Client: The binder is an 89-residue helical minibinder. The surface it covers, on a 4-hydroxybenzoyl-CoA thioesterase family protein from Ramlibacter sp., combines one face of a helix, the edge of a strand and the loops around them.
Target sequence: MPSCPMPSDPADCDLSYRVNYPDTDAAGVINHGRYIDMAERARHDLLQRTGLSYASLSAEHGTLLVVHRLRATYHASGVLEDTLRLRTRLTMCSPARSSWVTEIHRRDTLLATVQAELAALDPHTKRVRRHPDILLQCLAPYVRVQADRMHA
Starting binder sequence: GRRRGRRRRRRRAKRLLRRAKRDYREIRRLYRRAKRNDPKKAKMVAWTYKKVKRILREIAENPRELVENVEVLAVLVWIALRLLKSKGQ

Folding the sequences together gives this model.
């Protein structure tokens, strides 16, 4: 059975994203809701790096991850044709919930922080279930405390 | 303000560390048993176990890092125990 690859550096978890017309308003400024979609893509990318996918987690491990709570903080504006770096980590994990943070940067500038609390559900009954062991094994290397910086 | 908040965070961190050290003794016992009796379980938990050990060592060597590392330590200790106590799901 294949084991999850272990990252050696948190920077290896970055997803690159090029801003395009569907992401922006008429002035070329990124729409607030698109940061939430970017964060969801980044969480999926992190999961795929571990060898899992939403499909395999559901079909092979009886687990559906759903967003229970979401918070976005908008620090600065991004624009059309920006290349963004989406960095995702876990800040908490419990039997049936996990807290994920995606920081969205343009070069050295933090544009947005998206915090998501996910719940594990059984895909057939939709009732809460405990995280399968393989998921916990795969996510452990990505557990980080959220940085508490005054200015960055 | 800042001095009082820092002292409160440090006291909480010490409580979490004490709990993690107690749980680590159980983790170590269970890991040794798994290495002999359940190699697949031992392999599944190995990275997490080694990371918990490293974090505990780092805190002991550099106590100033306690507040920064204890939250991660607490989560990884919980994961390690969960994996070691599991029936292999």
């Amino acid at each position: 059975m294949p084991s999850c690859p272990m990252p050696s550096d948190p920077a290896d978890c970055d997803l690159s994203y090029r801003v395009n017309y569907p992401d922006t308003d008429a002035a070329g400024v990124i729409n607030h809701g698109r940061y939430i979609d970017m964060a969801e893509r980044a969480r999926h990318d992190l999961l795929q790096r571990t060898g899992l996918s939403y499909a395999s987690l559901s079909a092979e491990h009886g687990t559906l991850l759903v967003v229970h709570r979401l918070r976005a903080t908008y620090h600065a504006s991004g624009v059309l044709e920006d290349t963004l770096r989406l960095r995702t980590r876990l800040t908490m994990c419990s039997p049936a919930r996990s807290s994920w943070v995606t920081e969205i940067h343009r070069r050295d500038t933090l544009l947005a922080t998206v915090q998501a609390e996910l719940a594990a559900l059984d895909p057939h009954t939709k009732r809460v279930r405990r995280h399968p062991d393989i998921l916990l094994q795969c996510l452990a290397p990505y557990v980080r405390v959220q940085a508490d910086r005054m200015h960055a | 303000g800042r001095r009082r908040g820092r002292r409160r965070r440090r006291r909480r961190a010490k409580r979490l560390l004490r709990r993690a050290k107690r749980d680590y003794r159980e983790i170590r016992r269970l890991y040794r048993r798994a290495k002999r009796n359940d190699p697949k379980k031992a392999k599944m938990v190995a990275w997490t176990y080694k990371k918990v050990k490293r974090i505990l060592r780092e805190i002991a060597e550099n106590p100033r890092e306690l507040v920064e590392n204890v939250e991660v330590l607490a989560v990884l200790v919980w994961i390690a125990l969960r994996l070691l106590k599991s029936k292999g799901q």
What holds the two together at the outset?

Consultant: Mostly the binder's third helix. Its Trp78 rests on the target's Cys93, Ser94, Pro95 and Leu136, while Val72 meets the target's Val143, Arg144 and Val145. On the second helix, Trp47 covers Met6, Ala140 and Pro141. Near the end, Ser86 hydrogen-bonds to Asp133. Structures and binding verdicts here all come from computation; none has been measured. Below, mutations are always in the binder, and the residues they touch are the target's.

Client: The first trial is Glu68→Asn/Arg82→Gln. Glu68 only grazes Val145. Arg82 touches Leu136, forms a salt bridge with Asp133 and hydrogen-bonds to the His131 backbone, but lies close to Arg130.

Consultant: The pair is predicted to bind better, and becomes the current lead. Gln82 keeps only the Leu136 contact, and Asn68 grazes Val145 and Arg149. Relief from the like charge of Arg130 may outweigh the lost salt bridge, though the two mutations aren't separated.

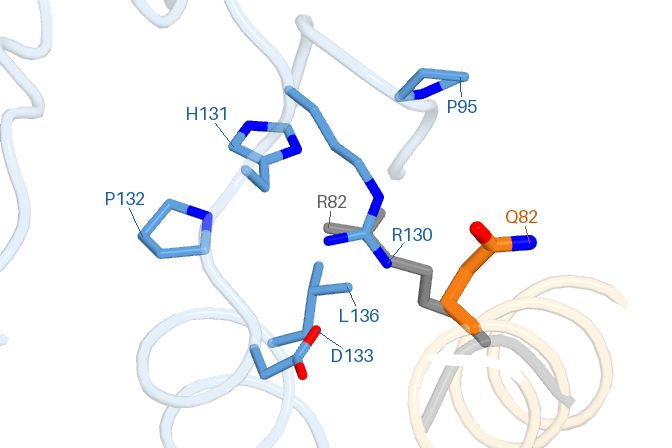
Arg82→Gln, with the old side chain gray, the new one orange and the target's Arg130, Asp133 and Leu136 among the residues in blue. The close-ups each come from a single predicted structure, whose polar contacts are dashed; the discussion ignores those that don't recur across predictions.

Client: Next, Lys43→Asn/Asn68→Lys/Leu83→Arg/Ser86→Asp. Leu83 lies on Asp133 and Gln137, Ser86 hydrogen-bonds to Asp133, Asn68 is peripheral and Lys43 has no steady contact.

Consultant: The modelled interaction gets much weaker, so the current lead stays. The model finds no placement it can trust, leaving no new contacts to read. One plausible problem is Asp86, which would bring a second negative charge to Asp133.

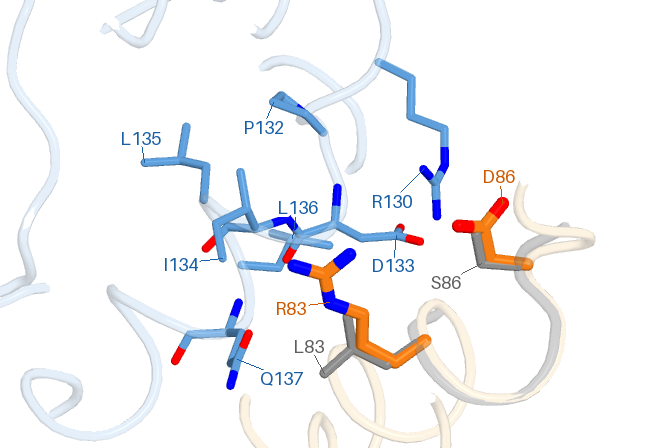
Leu83→Arg and Ser86→Asp, laid onto the earlier design's pose, near the target's Asp133, Leu136 and Gln137.

Client: What about Met44→Tyr/Val67→Lys/Asn68→Trp/Val72→Phe? Met44 touches Asp133 and Gln137, Val72 covers Val143, Arg144 and Val145, and the other two graze the edge.

Consultant: A large predicted loss; the lead is unchanged. Tyr44 keeps Gln137 only, Trp68 reaches Val145 and Gln146, and Lys67 makes a backbone-to-backbone hydrogen bond with Ala147. Phe72 now meets Thr91 and Arg144. Its lost contact with the two valines may contribute, but four mutations arrived together.

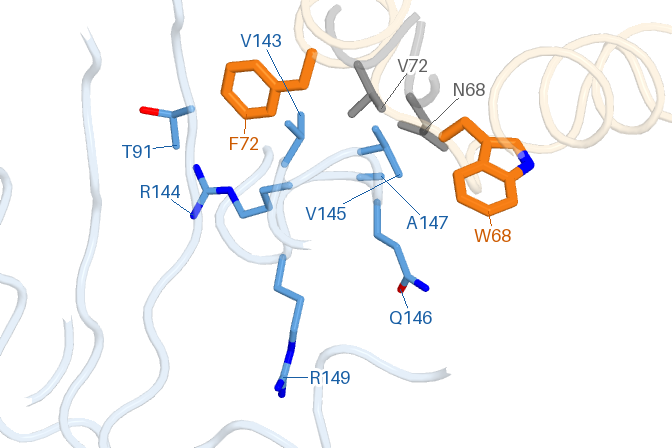
Val72→Phe and Asn68→Trp beside the target's Thr91, Val143, Arg144, Val145 and Gln146.

Client: Then Glu71→Asn/Trp78→Tyr. Glu71 has a salt bridge with Arg149, and Trp78 spans Cys93, Ser94, Pro95 and Leu136.

Consultant: The calculation strongly disfavors it, and the current lead holds. Asn71 has no steady contact. Tyr78 keeps Cys93, Ser94 and Pro95 and hydrogen-bonds to the Ser94 backbone, but leaves Leu136. Losing the charge pairing with Arg149 is a likely part of the cost.

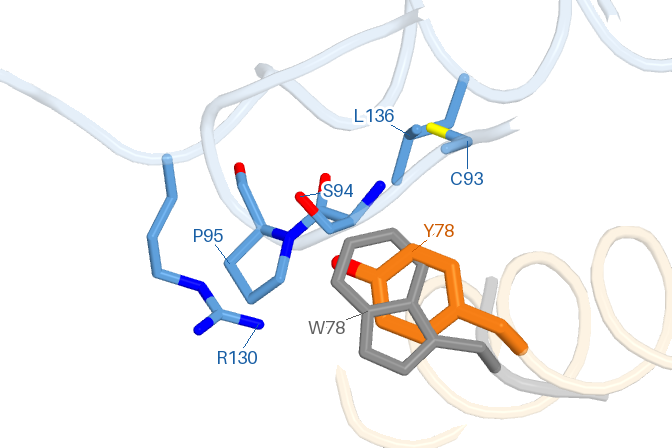
Trp78→Tyr against the target's Cys93, Ser94, Pro95, Arg130 and Leu136.

Client: Suppose Trp78→Tyr comes with Gln82→Arg instead. Gln82 touches Leu136.

Consultant: This too is predicted to bind far worse than the current lead, which stays. Arg82 recovers the Asp133 salt bridge and the hydrogen bond to the His131 backbone, yet again crowds Arg130. Tyr78 hydrogen-bonds to Arg130 but otherwise touches only Pro95. As in the first trial, like charge at Arg130 is a reasonable suspect.

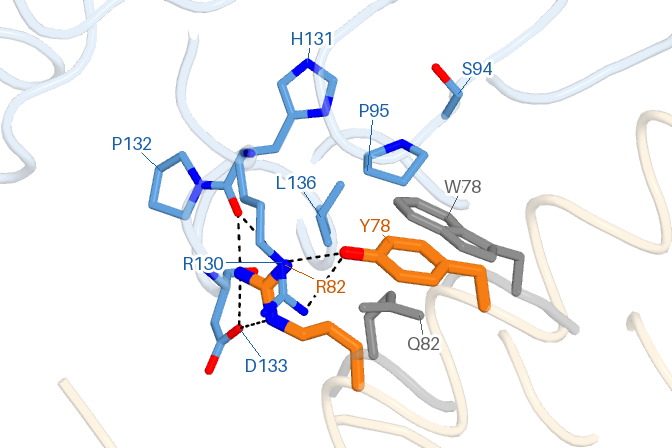
Gln82→Arg and Trp78→Tyr around the target's Pro95, Arg130, His131, Asp133 and Leu136.

Client: Now Met44→Ser/Glu71→Arg/Gln82→Leu/Gln89→His. Met44 lies on Asp133 and Gln137, Glu71 pairs with Arg149, Gln82 touches Leu136 and Gln89 brushes Asp133.

Consultant: It is predicted to be highly deleterious, so nothing carries forward. The modelled complex has no dependable arrangement. Arg71 would set positive charge against Arg149, a probable contributor.

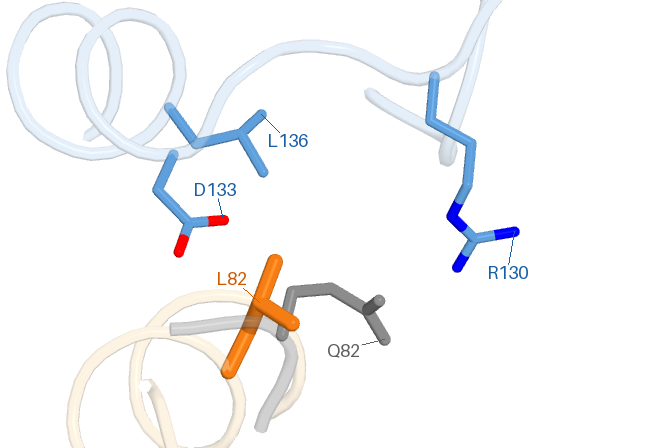
Gln82→Leu near the target's Arg130, Asp133 and Leu136.

Client: Val72→Arg/Ile79→Leu is next. Val72 meets Val143, Arg144 and Val145; Ile79 sits on Leu136 and Ala140.

Consultant: The predicted loss is large, and the lead remains. No reliable pose emerges, so the contacts cannot say which mutation matters.

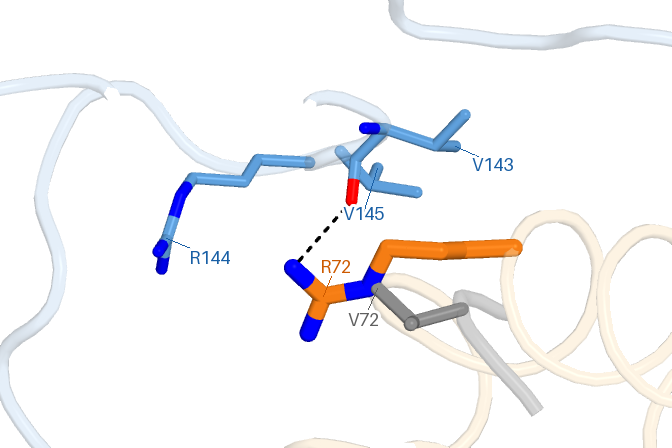
Val72→Arg by the target's Val143, Arg144 and Val145.

Client: And Leu83→Val/Gly88→Leu? Leu83 rests on Asp133 and Gln137, and Gly88 brushes Asp133.

Consultant: Binding is computed to be much weaker; the current lead stands. Again the placement is unreliable. Val83 is shorter than leucine and may fill less of the space there, but Leu88 could equally be involved.

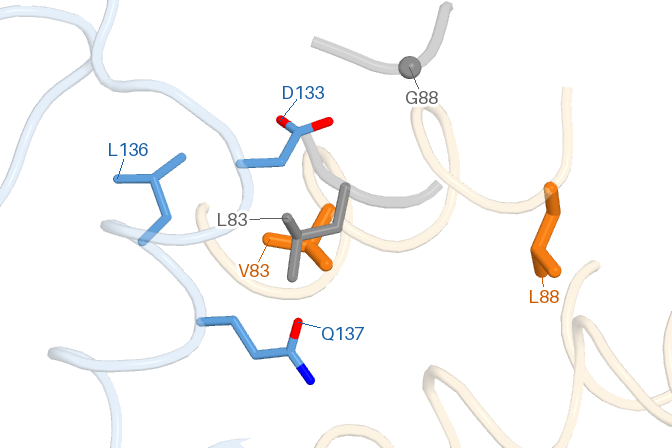
Leu83→Val and Gly88→Leu near the target's Asp133, Leu136 and Gln137.

Client: The next trial is Lys43→Glu/Met44→Asn/Val75→His/Gln89→Asn. Met44 touches Asp133 and Gln137, Val75 touches Val143, Gln89 brushes Asp133 and Lys43 has no steady contact.

Consultant: The calculation disfavors this set by a wide margin, leaving the lead as it was. His75 reaches Met92 and Cys93 and hydrogen-bonds to the Cys93 backbone. Asn44 hydrogen-bonds to Gln137, while positions 43 and 89 hold nothing steady. Those contacts don't explain so large a loss.

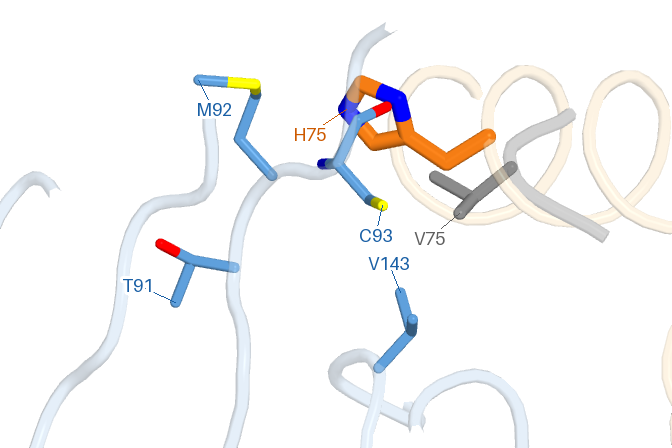
Val75→His facing the target's Thr91, Met92, Cys93 and Val143.

Client: Consider Leu76→Phe/Trp78→Ser. Leu76 touches Ala140 and Val143, and Trp78 has its usual four contacts.

Consultant: The modelled interaction gets far weaker, and the current lead is kept. Phe76 holds the same two residues, but Ser78 has only a hydrogen bond to the Cys93 backbone, and the whole pose shifts. Losing the broad aromatic side chain at 78 probably hurts.

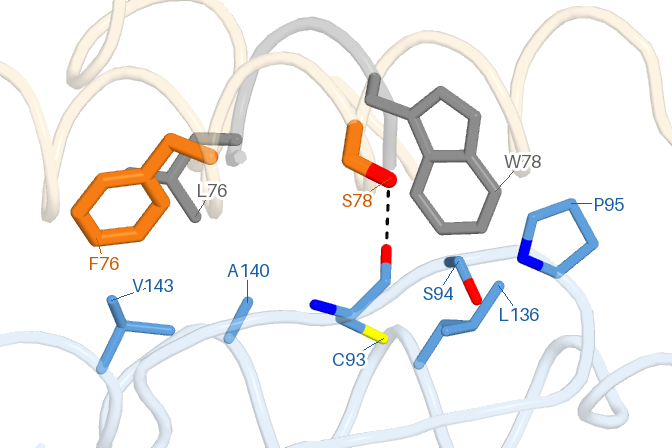
Trp78→Ser and Leu76→Phe beside the target's Cys93, Ser94, Pro95, Leu136, Ala140 and Val143.

Client: Next comes Met44→Phe/Val72→Leu/Ile79→Leu/Gln89→Arg. These touch, in order, Asp133 and Gln137; Val143, Arg144 and Val145; Leu136 and Ala140; and, faintly, Asp133.

Consultant: Another large predicted loss, with no change of lead. The model commits to no arrangement, and three of the four swaps stay nonpolar, so the cause remains open.

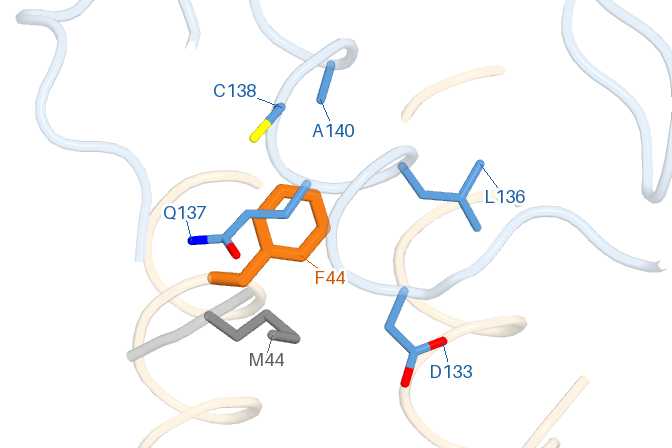
Met44→Phe, laid onto the earlier design's pose, near the target's Asp133, Gln137 and Ala140.

Client: Trp47→Ala/Leu76→Met/Gln82→Leu/Ser86→Asn: Trp47 covers Met6, Ala140 and Pro141, Leu76 touches Ala140 and Val143, Gln82 touches Leu136, and Ser86 hydrogen-bonds to Asp133.

Consultant: That is predicted to bind far worse, so the current lead persists. No credible pose is left to inspect. Ala47 removes a large nonpolar surface, which is a likely but unisolated cost.

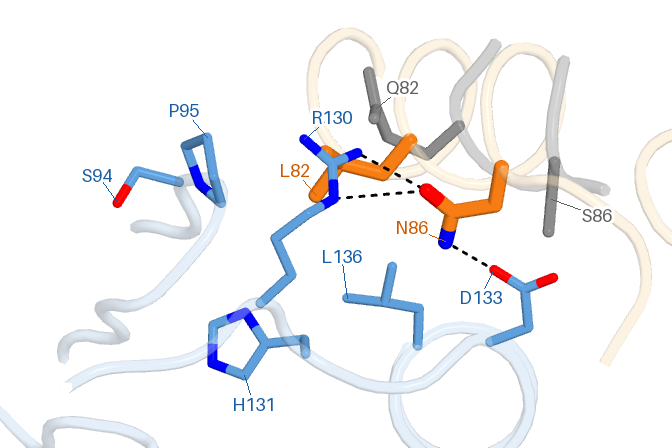
Gln82→Leu and Ser86→Asn around the target's Arg130, His131, Asp133 and Leu136.

Client: Val72→Arg returns, now with Asn68→Asp. Asn68 only grazes Val145 and Arg149.

Consultant: Predicted to be neutral; the lead is not replaced. Arg72 keeps Val143 and Val145 and hydrogen-bonds to the Val143 backbone, which may offset its lost contact with Arg144. Asp68 still grazes Val145. Since Arg72 is tolerated here, suspicion in its earlier trial shifts towards Ile79→Leu, without proving it.

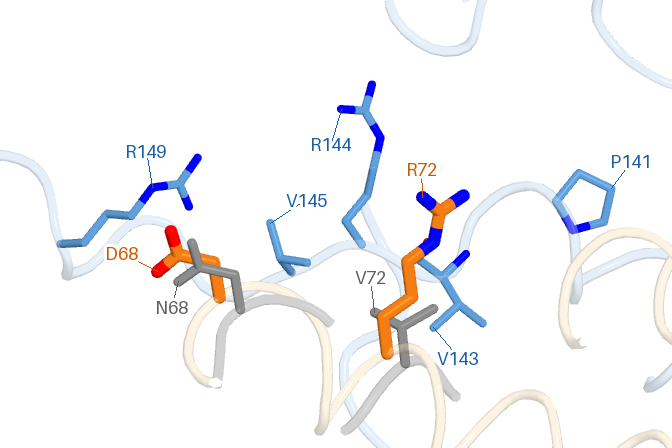
Val72→Arg and Asn68→Asp near the target's Val143, Arg144, Val145 and Arg149.

Client: Trp47→Met/Val72→Leu/Trp78→Asn/Gln82→His changes both tryptophans, along with Val72 on its valine patch and Gln82 on Leu136.

Consultant: The prediction is much weaker binding, and the current lead survives. Met47 finds no steady contact, and Asn78 keeps only a hydrogen bond to the Cys93 backbone. Leu72 holds all of valine's contacts; His82 gains several around Arg130 and His131. The loss of two large aromatic surfaces is the simplest explanation.

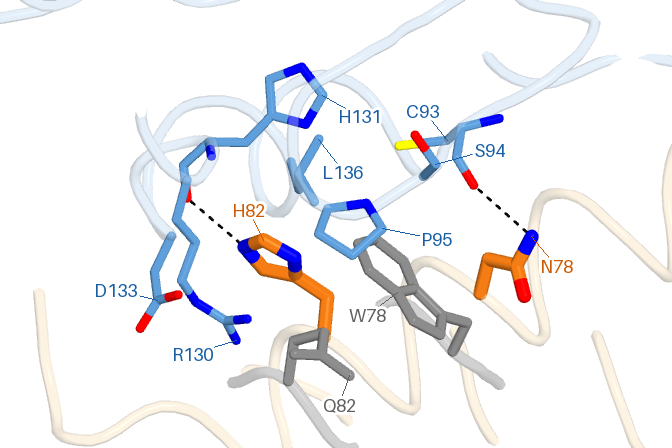
Gln82→His and Trp78→Asn by the target's Cys93, Pro95, Arg130, His131 and Leu136.

Client: How does Glu65→Lys/Val72→Ala/Val75→Ser/Trp78→Tyr compare? Glu65 has no steady contact, Val72 covers its valine patch, Val75 touches Val143, and Trp78 spans Cys93 to Pro95 plus Leu136.

Consultant: The calculation favors it plainly, and all four mutations enter the current lead. Lys65 meets Asp148, a sensible pairing of opposite charges. Ser75 touches Met92 and Cys93 and hydrogen-bonds to the Cys93 backbone. Tyr78 keeps Ser94, Pro95 and Leu136 and hydrogen-bonds to Arg130. Ala72 only skims its neighbors. Elsewhere, Asn69 gains a hydrogen bond to the Gln146 backbone. No single mutation can claim the gain.

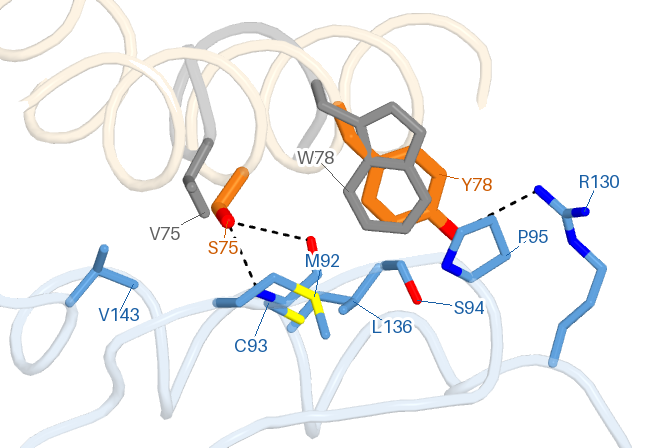
Trp78→Tyr and Val75→Ser against the target's Met92, Cys93, Ser94, Pro95, Arg130 and Leu136.

Client: From there, Arg64→Lys/Ala72→Phe. Arg64 grazes Met150 and Ala152, and Ala72 skims Thr91, Val143, Arg144 and Val145.

Consultant: A severe predicted loss, so the lead keeps Arg64 and Ala72. The model has no confidence in where the binder sits. Phe72 is far bulkier than alanine and may crowd this spot.

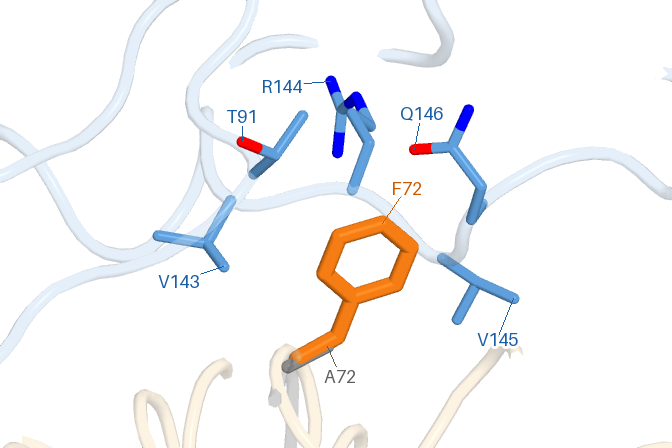
Ala72→Phe beside the target's Thr91, Val143, Arg144 and Val145.

Client: And Lys65→Arg/Asn69→Trp/Ala72→Lys/Ile79→Leu? Lys65 touches Asp148, Asn69 hydrogen-bonds to the Gln146 backbone, Ala72 skims its patch, and Ile79 sits on Cys93, Leu136 and Ala140.

Consultant: It is predicted to be strongly deleterious, and the current lead stays. With no settled pose, the cause is uncertain. Trp69 cannot replace asparagine's side-chain amide, so that hydrogen bond is probably lost.

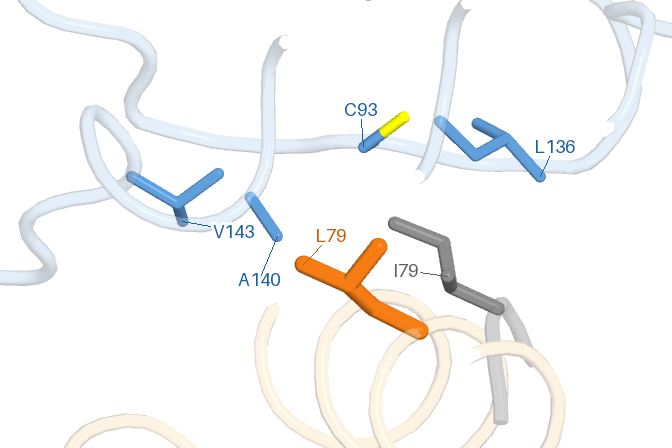
Ile79→Leu near the target's Cys93, Leu136, Ala140 and Val143.

Client: Trp47→Tyr/Asn68→Phe/Asn69→Lys/Ala72→Met is next. Trp47 covers Met6, Ala140 and Pro141, Asn68 grazes Gln146 and Met150, and positions 69 and 72 are as just described.

Consultant: The modelled interaction gets weaker, a plain loss, and the lead is retained. Tyr47 drops Ala140, and Lys69 only grazes Val145. Met72 contacts Val143, Arg144 and Val145 more fully, and Phe68 grazes Val145 and Gln146. The missing Asn69 hydrogen bond may count against the set.

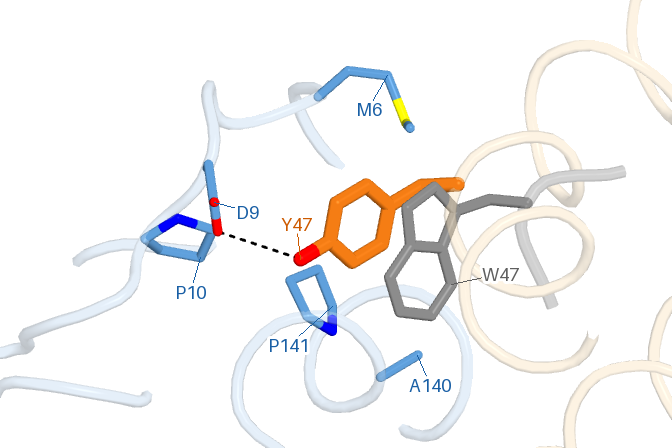
Trp47→Tyr by the target's Met6, Ala140 and Pro141.

Client: Which design is the overall best?

Consultant: The one carrying Glu65→Lys/Glu68→Asn/Val72→Ala/Val75→Ser/Trp78→Tyr/Arg82→Gln, predicted to bind far better than the start.
Final binder sequence: GRRRGRRRRRRRAKRLLRRAKRDYREIRRLYRRAKRNDPKKAKMVAWTYKKVKRILREIAENPRKLVNNVEALASLVYIALQLLKSKGQ

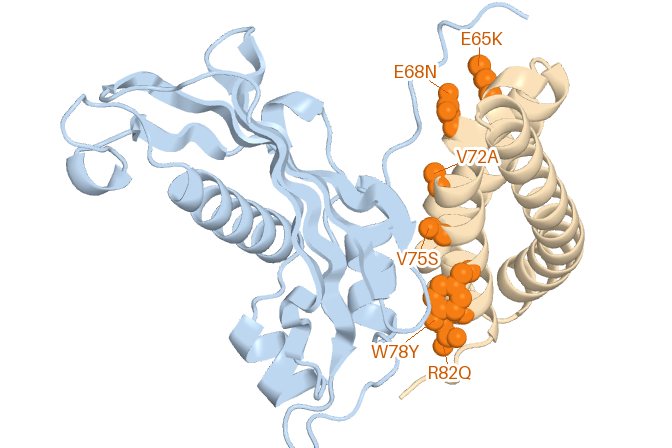
The whole final complex, with the target pale blue, the binder pale orange and the side chains that differ from the start as orange spheres.

Client: So what does this target want from a binder?

Consultant: The predictions favor a mostly nonpolar core with a few well-placed polar contacts. Keep Trp47 over Met6, Ala140 and Pro141; alanine, methionine and tyrosine there appear only in losing sets. Position 78 wants an aromatic: serine and asparagine always accompany large losses, while tyrosine succeeds in one combination and fails in two. Leave Ile79 and Leu83 alone, and Met44 too, since every set changing them loses, though always with other mutations present.

For polar contacts, Ser75 at the Cys93 backbone, Asn69 at the Gln146 backbone and Ser86 at Asp133 all belong to the best design. Gln82 suits the space between Arg130 and Asp133; arginine there looks risky. Lys65 complements Asp148, and Glu71 is best kept opposite Arg149. At 72, small alanine sits in the best design and phenylalanine fares badly in both its trials, but arginine was neutral once, so size alone is not a firm rule. Most of these lessons come from combined mutations, so they are leads for single-mutation tests, not settled rules.